User: The target is an Rrf2 family transcriptional regulator from Planctomycetia.

Target sequence: MKLTRSVSYAVGVLLNVAPSGPRQTMTAARISEGCEFPPRFLYRILRRLVDSGLLKGVSGPGGGYQLARPASKITLLQIVEAVEGEQKGSRLPPVCKGHAPAMRLVNAVCASAAKRFSDELSQVTLAKLSSANRSAKKKGSSAAAAKQKPKTARAGKKSRS

Starting binder: MSDDFITIRLGDNLRLKVPADGSDPADISLVLDLPDGRAVFMFPDLDRDGRPVVLVVIRRADGSVDEFTRPVPNPVAAVLEAARAALAKAESQ

This is the structural model for those sequences.
């Protein structure tokens, strides 16, 4: 299983739409602001996200795109499958006569690994990804936050005297 | 990444984008700018059942879009024929 550039584009689109909430439409032009989305990839990605039920398209003037589900209900696995398709293990045929049992074991191991990979992607939501961006921006100022951790209790101690 | 595609200008308002490295010819696109500020995009694509289509996107000046698909036997050929037809129409006017 591998993640491609289409996954990066899909995550980018959804991260740009997510802060607007589920009732706010966002035009393709606004979704792509600050990003270098080639138009052919942008519109294909938007279409696949709509077809997969992660985005909802609103036609006509003033239309655009909005989340079809809350960001907390959109998993990274769903994003990957929207653009790459279902994540399955390998199905390797035997090359030599009499090797079918060994190849079934190889395929079983690959299916188990694919399942674990999918399970890991299912634990990450768009809400969590969006929150990571906000935490990264706060970490640009988090040196100040780290300074306040242990000694705010001392400030309280001083004021009681 | 901006070097992955070549823009072939077929006229002032008509351009064809093709993959620079000769990769998948299904990654071509046709772009037509209309006088009223709309832009029309045509892409070879597949529908949700894997059937060949052309994806048509009409973007308005406000950034809103309409999109639809057209089933065709050969989407790449259909996009190229649309480019030829648009060029021929522009030259006759």
């Amino acid at each position: 299983m591998k993640l491609t550039r289409s996954v990066s584009y899909a995550v980018g689109v959804l991260l740009n739409v997510a802060p607007s909430g589920p009732r706010q439409t966002m035009t393709a032009a606004r979704i792509s602001e600050g990003c270098e989305f080639p138009p052919r990839f942008l519109y294909r990605i938007l279409r696949r996200l709509v077809d997969s039920g992660l985005l909802k398209g609103v036609s006509g003037p003033g239309g655009g795109y909005q989340l079809a589900r809350p960001a907390s209900k959109i998993t990274l696995l769903q994003i990957v499958e929207a653009v790459e398709g279902e994540q399955k293990g390998s199905r390797l045929p035997p090359v030599c006569k009499g090797h079918a049992p060994a190849m079934r074991l190889v395929n079983a191991v690959c299916a188990s690994a694919a399942k674990r990979f999918s399970d890991e992607l299912s634990q990450v939501t768009l809400a969590k990804l969006s929150s990571a961006n906000r935490s990264a921006k706060k970490k640009g100022s988090s040196a100040a936050a780290a300074k306040q951790k242990p000694k705010t209790a001392r400030a309280g101690k001083k004021s009681r005297s | 990444m901006s070097d992955d595609f070549i823009t072939i200008r077929l006229g002032d308002n008509l351009r064809l984008k093709v993959p620079a490295d000769g990769s998948d010819p299904a990654d071509i696109s046709l772009v037509l700018d209309l006088p009223d500020g709309r832009a029309v995009f045509m892409f070879p694509d597949l529908d949700r059942d894997g059937r060949p289509v052309v994806l048509v996107v009409i973007r308005r000046a406000d950034g809103s879009v309409d999109e639809f698909t057209r089933p065709v036997p050969n989407p790449v050929a259909a996009v190229l024929e649309a480019a030829r037809a648009a060029l021929a129409k522009a030259e006759s006017q």

All structures and binding effects here are computed, not measured.

What do Asp45→Glu and Val57→Leu do in the binder's fourth and fifth strands?

Model: They are predicted to weaken binding. Both lengthen a side chain while keeping its character, but neither this variant nor the start docks reliably, so contacts cannot explain the difference.

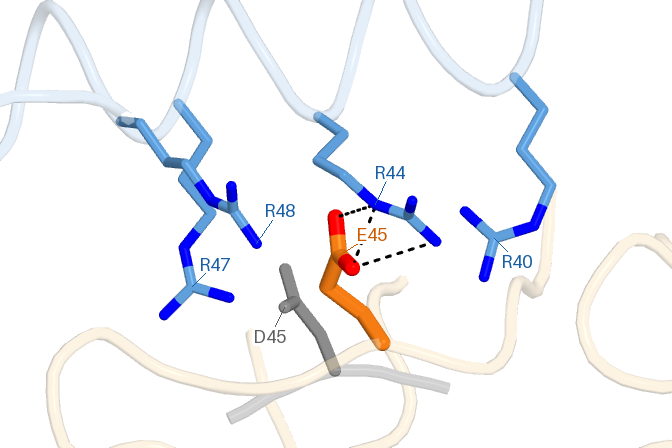
Asp45→Glu near target Arg40, Arg44, Arg47 and Arg48, with old side chains gray, new ones orange and target residues blue. Each close-up shows one of several predicted models, with close polar atoms joined by dashes; the text goes by what most predictions agree on, which may be fewer bonds.

User: What about Phe43→Ile in the fourth strand, with Asp62→Arg in a loop?

Model: This variant is a poorer predicted binder than the start. It gives up an aromatic ring and reverses a charge, with its placement still uncertain.

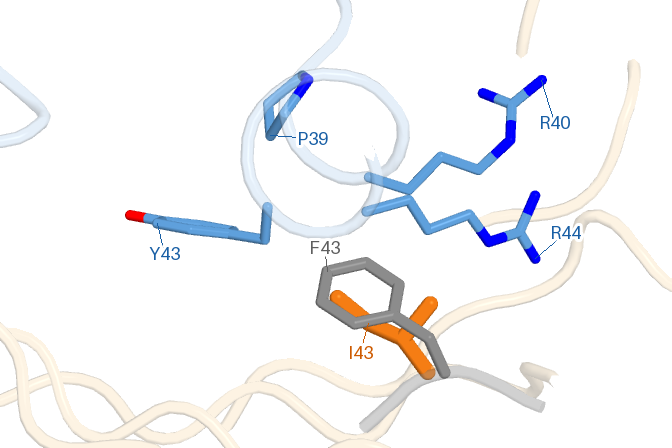
Phe43→Ile with target Pro39, Arg40, Tyr43 and Arg44.

User: And Asp66→Ser in the sixth strand, with Val79→Tyr in the helix?

Model: The pair is predicted to weaken binding. One removes a charge and the other adds bulk, but no dependable complex shows which matters.

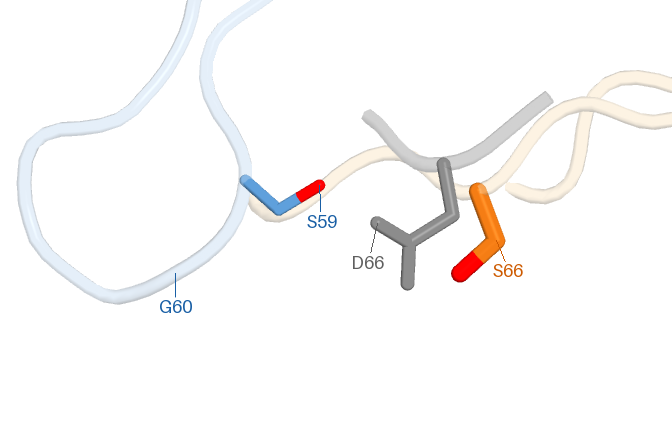
Asp66→Ser beside target Ser59 and Gly60.

User: How do Asp27→Trp in a loop and Ser29→Gln in the third strand fare?

Model: They make a poorer predicted binder. Both side chains grow, and the binder still finds no clear site.

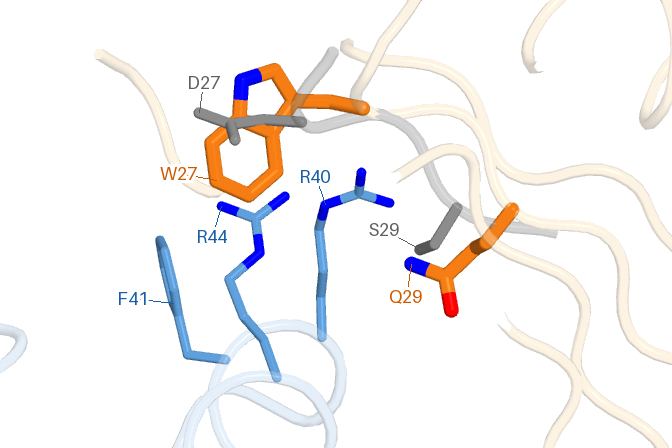
Asp27→Trp and Ser29→Gln with target Arg40, Phe41 and Arg44.

User: What about Asp27→Glu with Asp66→Thr?

Model: These are predicted to weaken binding too. Position 27 stays acidic and 66 turns neutral, with no trustworthy contacts to compare.

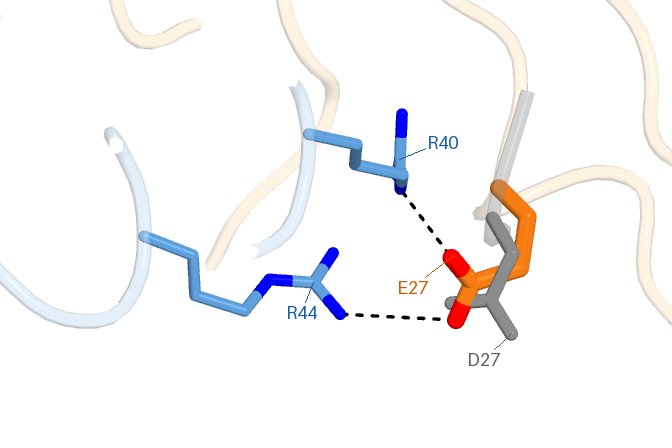
Asp27→Glu near target Arg40 and Arg44.

User: And Arg48→Asp in a loop, with Val57→Leu?

Model: The result is a poorer predicted binder. Reversing the loop's charge and enlarging the strand residue leaves the docking unresolved.

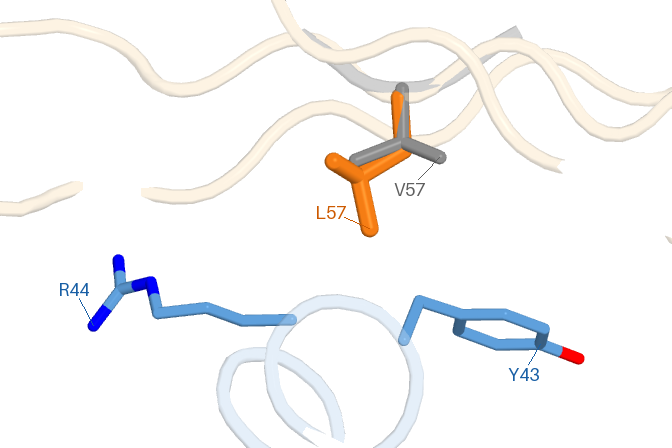
Val57→Leu near target Tyr43 and Arg44, with the old binder overlaid on the new pose.

User: What does Phe41→Arg do alone, in the fourth strand?

Model: It is predicted to weaken binding. A positive charge replaces a hydrophobic ring, though without a reliable pose the cause is unclear. The start remains the working design.

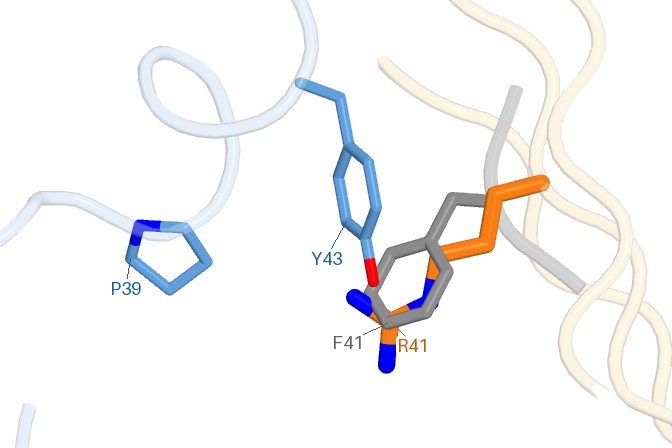
Phe41→Arg with target Pro39 and Tyr43.

User: What about Phe5→Glu and Lys17→Glu, in the first two strands?

Model: This is a better predicted binder, and it becomes the working design. A credible pose appears, with binder Glu5 resting against target Arg40 and forming a salt bridge to it. Glu17 makes no lasting contact. The added negative charge plausibly suits the target's arginine-rich helix, although the trial does not separate the two replacements.

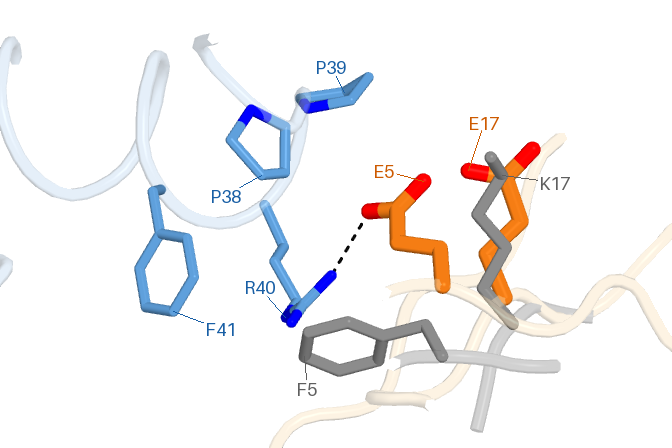
Phe5→Glu and Lys17→Glu with target Pro38, Pro39, Arg40 and Phe41.

User: And Asp47→Glu in the fourth strand?

Model: It is predicted to strengthen binding and is carried forward. The aspartate has no consistent partner, whereas the glutamate forms a salt bridge with target Arg47, probably because it reaches one carbon farther. The gain comes despite binder Asp27 losing its packing against target Arg40, and binder Arg48 its salt bridge to target Asp51.

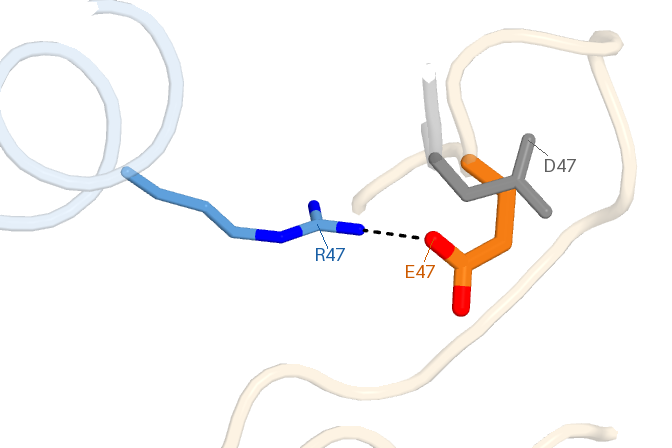
Asp47→Glu beside target Arg47.

User: What happens with Arg48→Ser, plus Leu55→Tyr and Val57→Tyr in the fifth strand?

Model: They give a much poorer predicted binder, with no settled pose. In the working design, binder Arg48 hydrogen-bonds to the backbone of target Asp51, Leu55 lies against target Tyr43 and Arg47, and Val57 also meets Tyr43. Two large rings may crowd that patch, but shortening residue 48 could contribute.

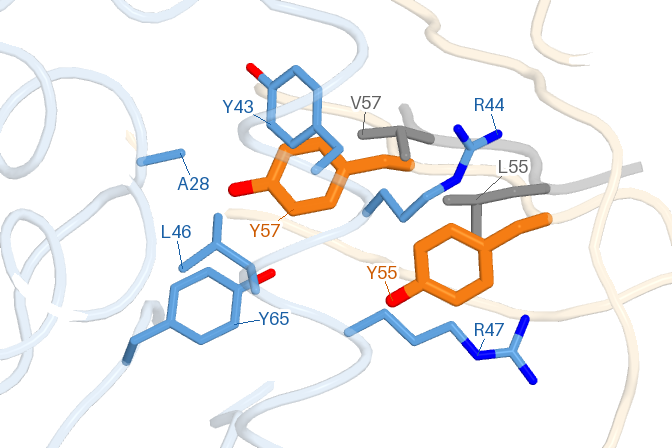
Leu55→Tyr and Val57→Tyr with target Ala28, Tyr43, Arg44, Leu46, Arg47 and Tyr65.

User: How about Pro19→Leu in the second strand, with Phe41→Tyr?

Model: The pair is predicted to weaken binding. Binder residue 19 switches from target Arg40 to target Phe41, while the new tyrosine keeps the old ring's contacts with target Pro39 and Tyr43. Binder Asp45 also stops packing against target Arg44. Either replacement could be responsible.

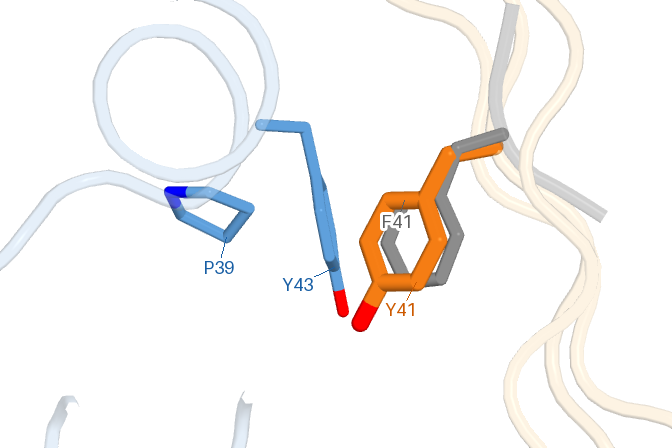
Phe41→Tyr with target Pro39 and Tyr43.

User: And Asp45→Ala with Asp66→Thr?

Model: Together they are predicted to weaken binding greatly, and the docking becomes uncertain. In the working design, binder Asp45 nestles against target Arg44 and forms salt bridges with target Arg47 and Arg48, which alanine cannot make. Binder Asp66 hydrogen-bonds to the backbone of target Gly60. Losing the salt bridges seems the likelier cause.

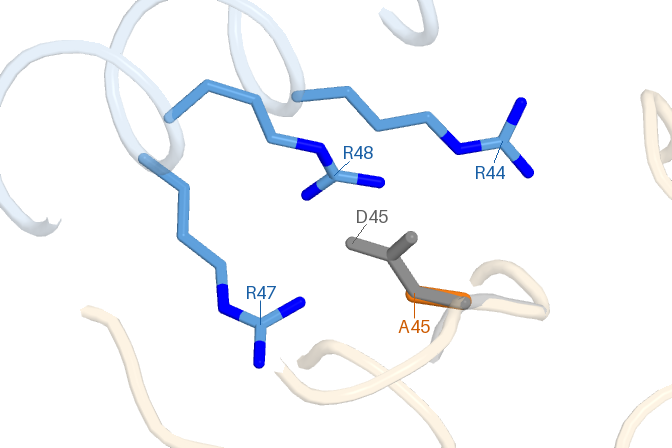
Asp45→Ala near target Arg44, Arg47 and Arg48, with the variant overlaid on the earlier design's pose.

User: What about Arg48→Lys, Arg60→Phe in the fifth strand, and Asp66→Thr?

Model: These make a better predicted binder, and all three enter the working design. Binder Lys48 preserves the hydrogen bond to target Asp51's backbone. Phe60 gives up arginine's hydrogen bond to target Gly60 but still covers Gly60 and Pro61, an exposed loop where a flat ring can lie. Thr66 keeps its bond to Gly60 and adds one to target Ser59.

Binder Ser64 and Val65 also gain hydrogen bonds to Gly60, the latter backbone to backbone. The tighter hold on this loop may explain the gain, though no single replacement can take credit. Thr66 being tolerated here further implicates Ala45 in the previous trial.

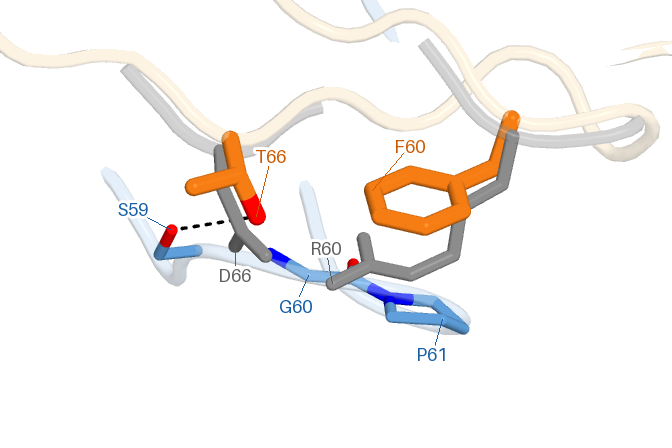
Arg60→Phe and Asp66→Thr with target Ser59, Gly60 and Pro61.

User: And Phe41→Met with Arg59→Met, the latter in the fifth strand?

Model: That variant is a far poorer predicted binder. Binder Met41 keeps contact with target Tyr43 but loses Pro39, while Met59 packs against Tyr43, which the arginine only grazes. Binder Ser64 gains a hydrogen bond to target Gly62, but Asp45 and Leu55 both lose their packing against target Arg44. A flexible chain may be an inadequate substitute for the ring.

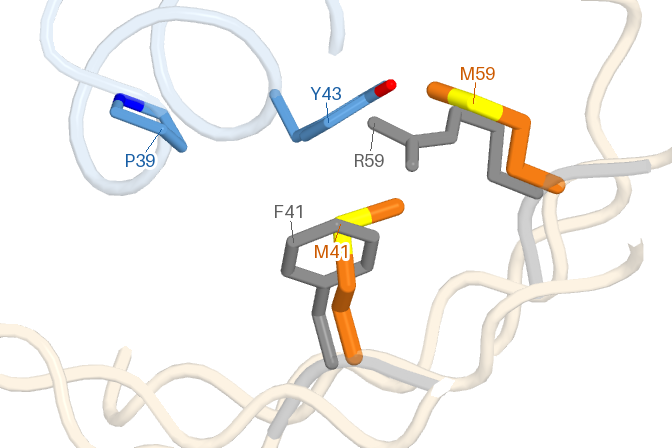
Phe41→Met and Arg59→Met with target Pro39 and Tyr43.

User: What do Val54→Leu and Val65→Ile do, in the fifth and sixth strands?

Model: They are predicted to strengthen binding, and both are kept. Binder residue 54 has no regular target contact before or after. Ile65 retains valine's packing against target Tyr43 and Tyr65 and its backbone bond to Gly60, and may fill the space by those rings better.

Elsewhere, binder Gly63 gains a backbone bond to target Ala28, Glu67 meets target Arg47, and Phe43 shifts from target Pro39 to Arg44. Binder Glu5 loses its packing against target Arg40. The benefit could therefore come from a wider adjustment.

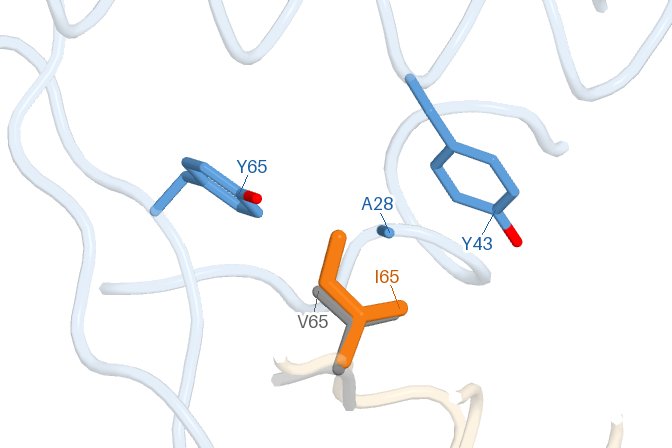
Val65→Ile with target Ala28, Tyr43 and Tyr65.

User: What about Asp45→Tyr alone?

Model: It is predicted to weaken binding sharply. The tyrosine lies against target Arg44, Arg47 and Arg48 and hydrogen-bonds to target Asp51, but aspartate's salt bridges are gone. Binder Glu47 now sits near the like-charged Asp51, Leu46's backbone bond moves from target Arg47 to Arg48, and Thr66 loses target Ser59. Extra packing, including Glu5's return to target Arg40, apparently cannot replace a compact acid here.

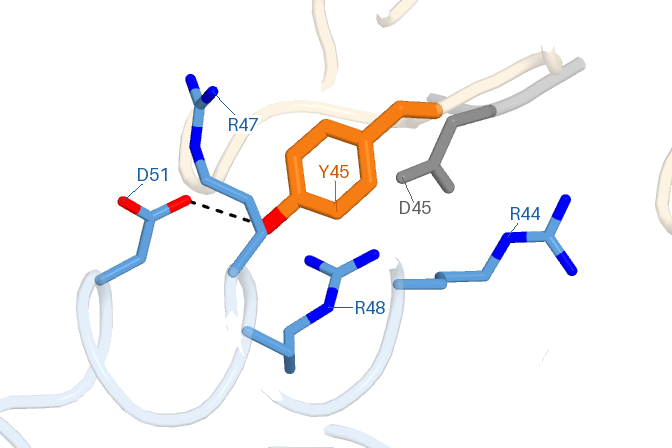
Asp45→Tyr with target Arg44, Arg47, Arg48 and Asp51.

User: And Phe41→Leu with Asp62→His?

Model: This is a much poorer predicted binder. Like methionine, binder Leu41 touches target Tyr43 but misses Pro39. His62 trades aspartate's hydrogen bond to target Gly62 for packing and a hydrogen bond at Pro61. Binder Phe43, Leu55 and Thr69 find new contacts, but Phe43 leaves target Arg44, Phe60 leaves Gly60, and Gly63 loses its bond to Ala28. Both replacements may share the blame.

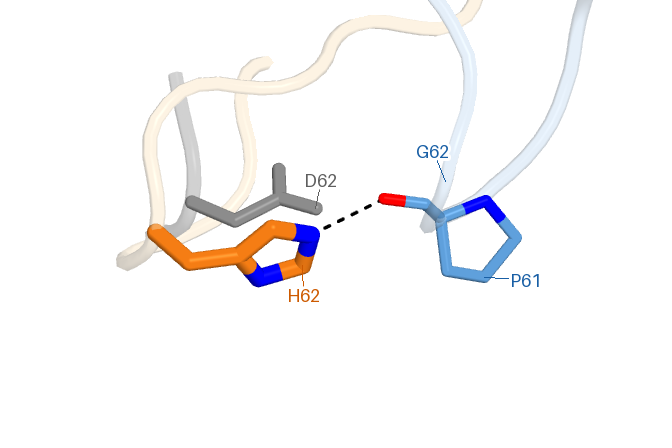
Asp62→His with target Pro61 and Gly62.

User: Which design is best overall, and what does this target want?

Model: The best carries Phe5→Glu, Lys17→Glu, Asp47→Glu, Arg48→Lys, Val54→Leu, Arg60→Phe, Val65→Ile and Asp66→Thr. It is a far better predicted binder than the start, with a confidently modelled interface.

Final binder: MSDDEITIRLGDNLRLEVPADGSDPADISLVLDLPDGRAVFMFPDLEKDGRPVLLVVIRFADGSITEFTRPVPNPVAAVLEAARAALAKAESQ

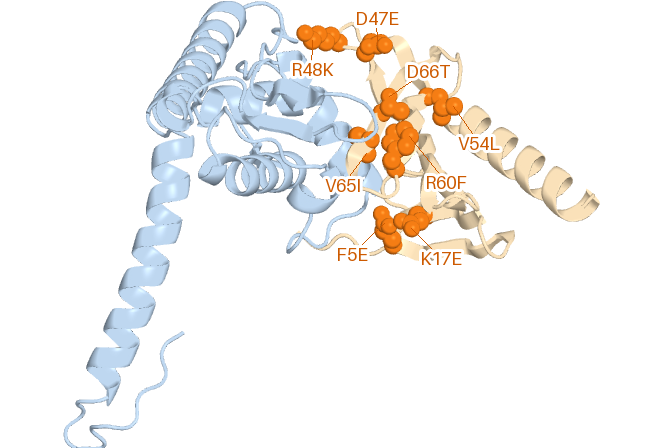
The final complex, with the target pale blue, the binder pale orange and side chains that differ from the start as orange spheres.

The predictions favor acids facing the target's arginines: binder Asp3 at Arg5, Glu5 at Arg40, Asp27 at Arg40 and Arg44, Asp45 at Arg47 and Arg48, and Glu47 at Arg47. Single replacements support a compact acid at 45 and the longer one at 47.

They also favor a hydrophobic patch around target Tyr43, made of binder Phe41, Phe43, Val57 and Ile65, with Leu55 nearby against target Arg47. At the target's Ser59–Gly63 loop, they favor binder Phe60 for packing, and Asp62, Ser64, Thr66 and the backbone of Ile65 for hydrogen bonds.

The predictions argue against removing the charge at binder position 45, placing tyrosines at both 55 and 57, or replacing Phe41, though most of that evidence comes from combined replacements. Added contacts are no guarantee of better predicted binding when they cost salt bridges or backbone bonds.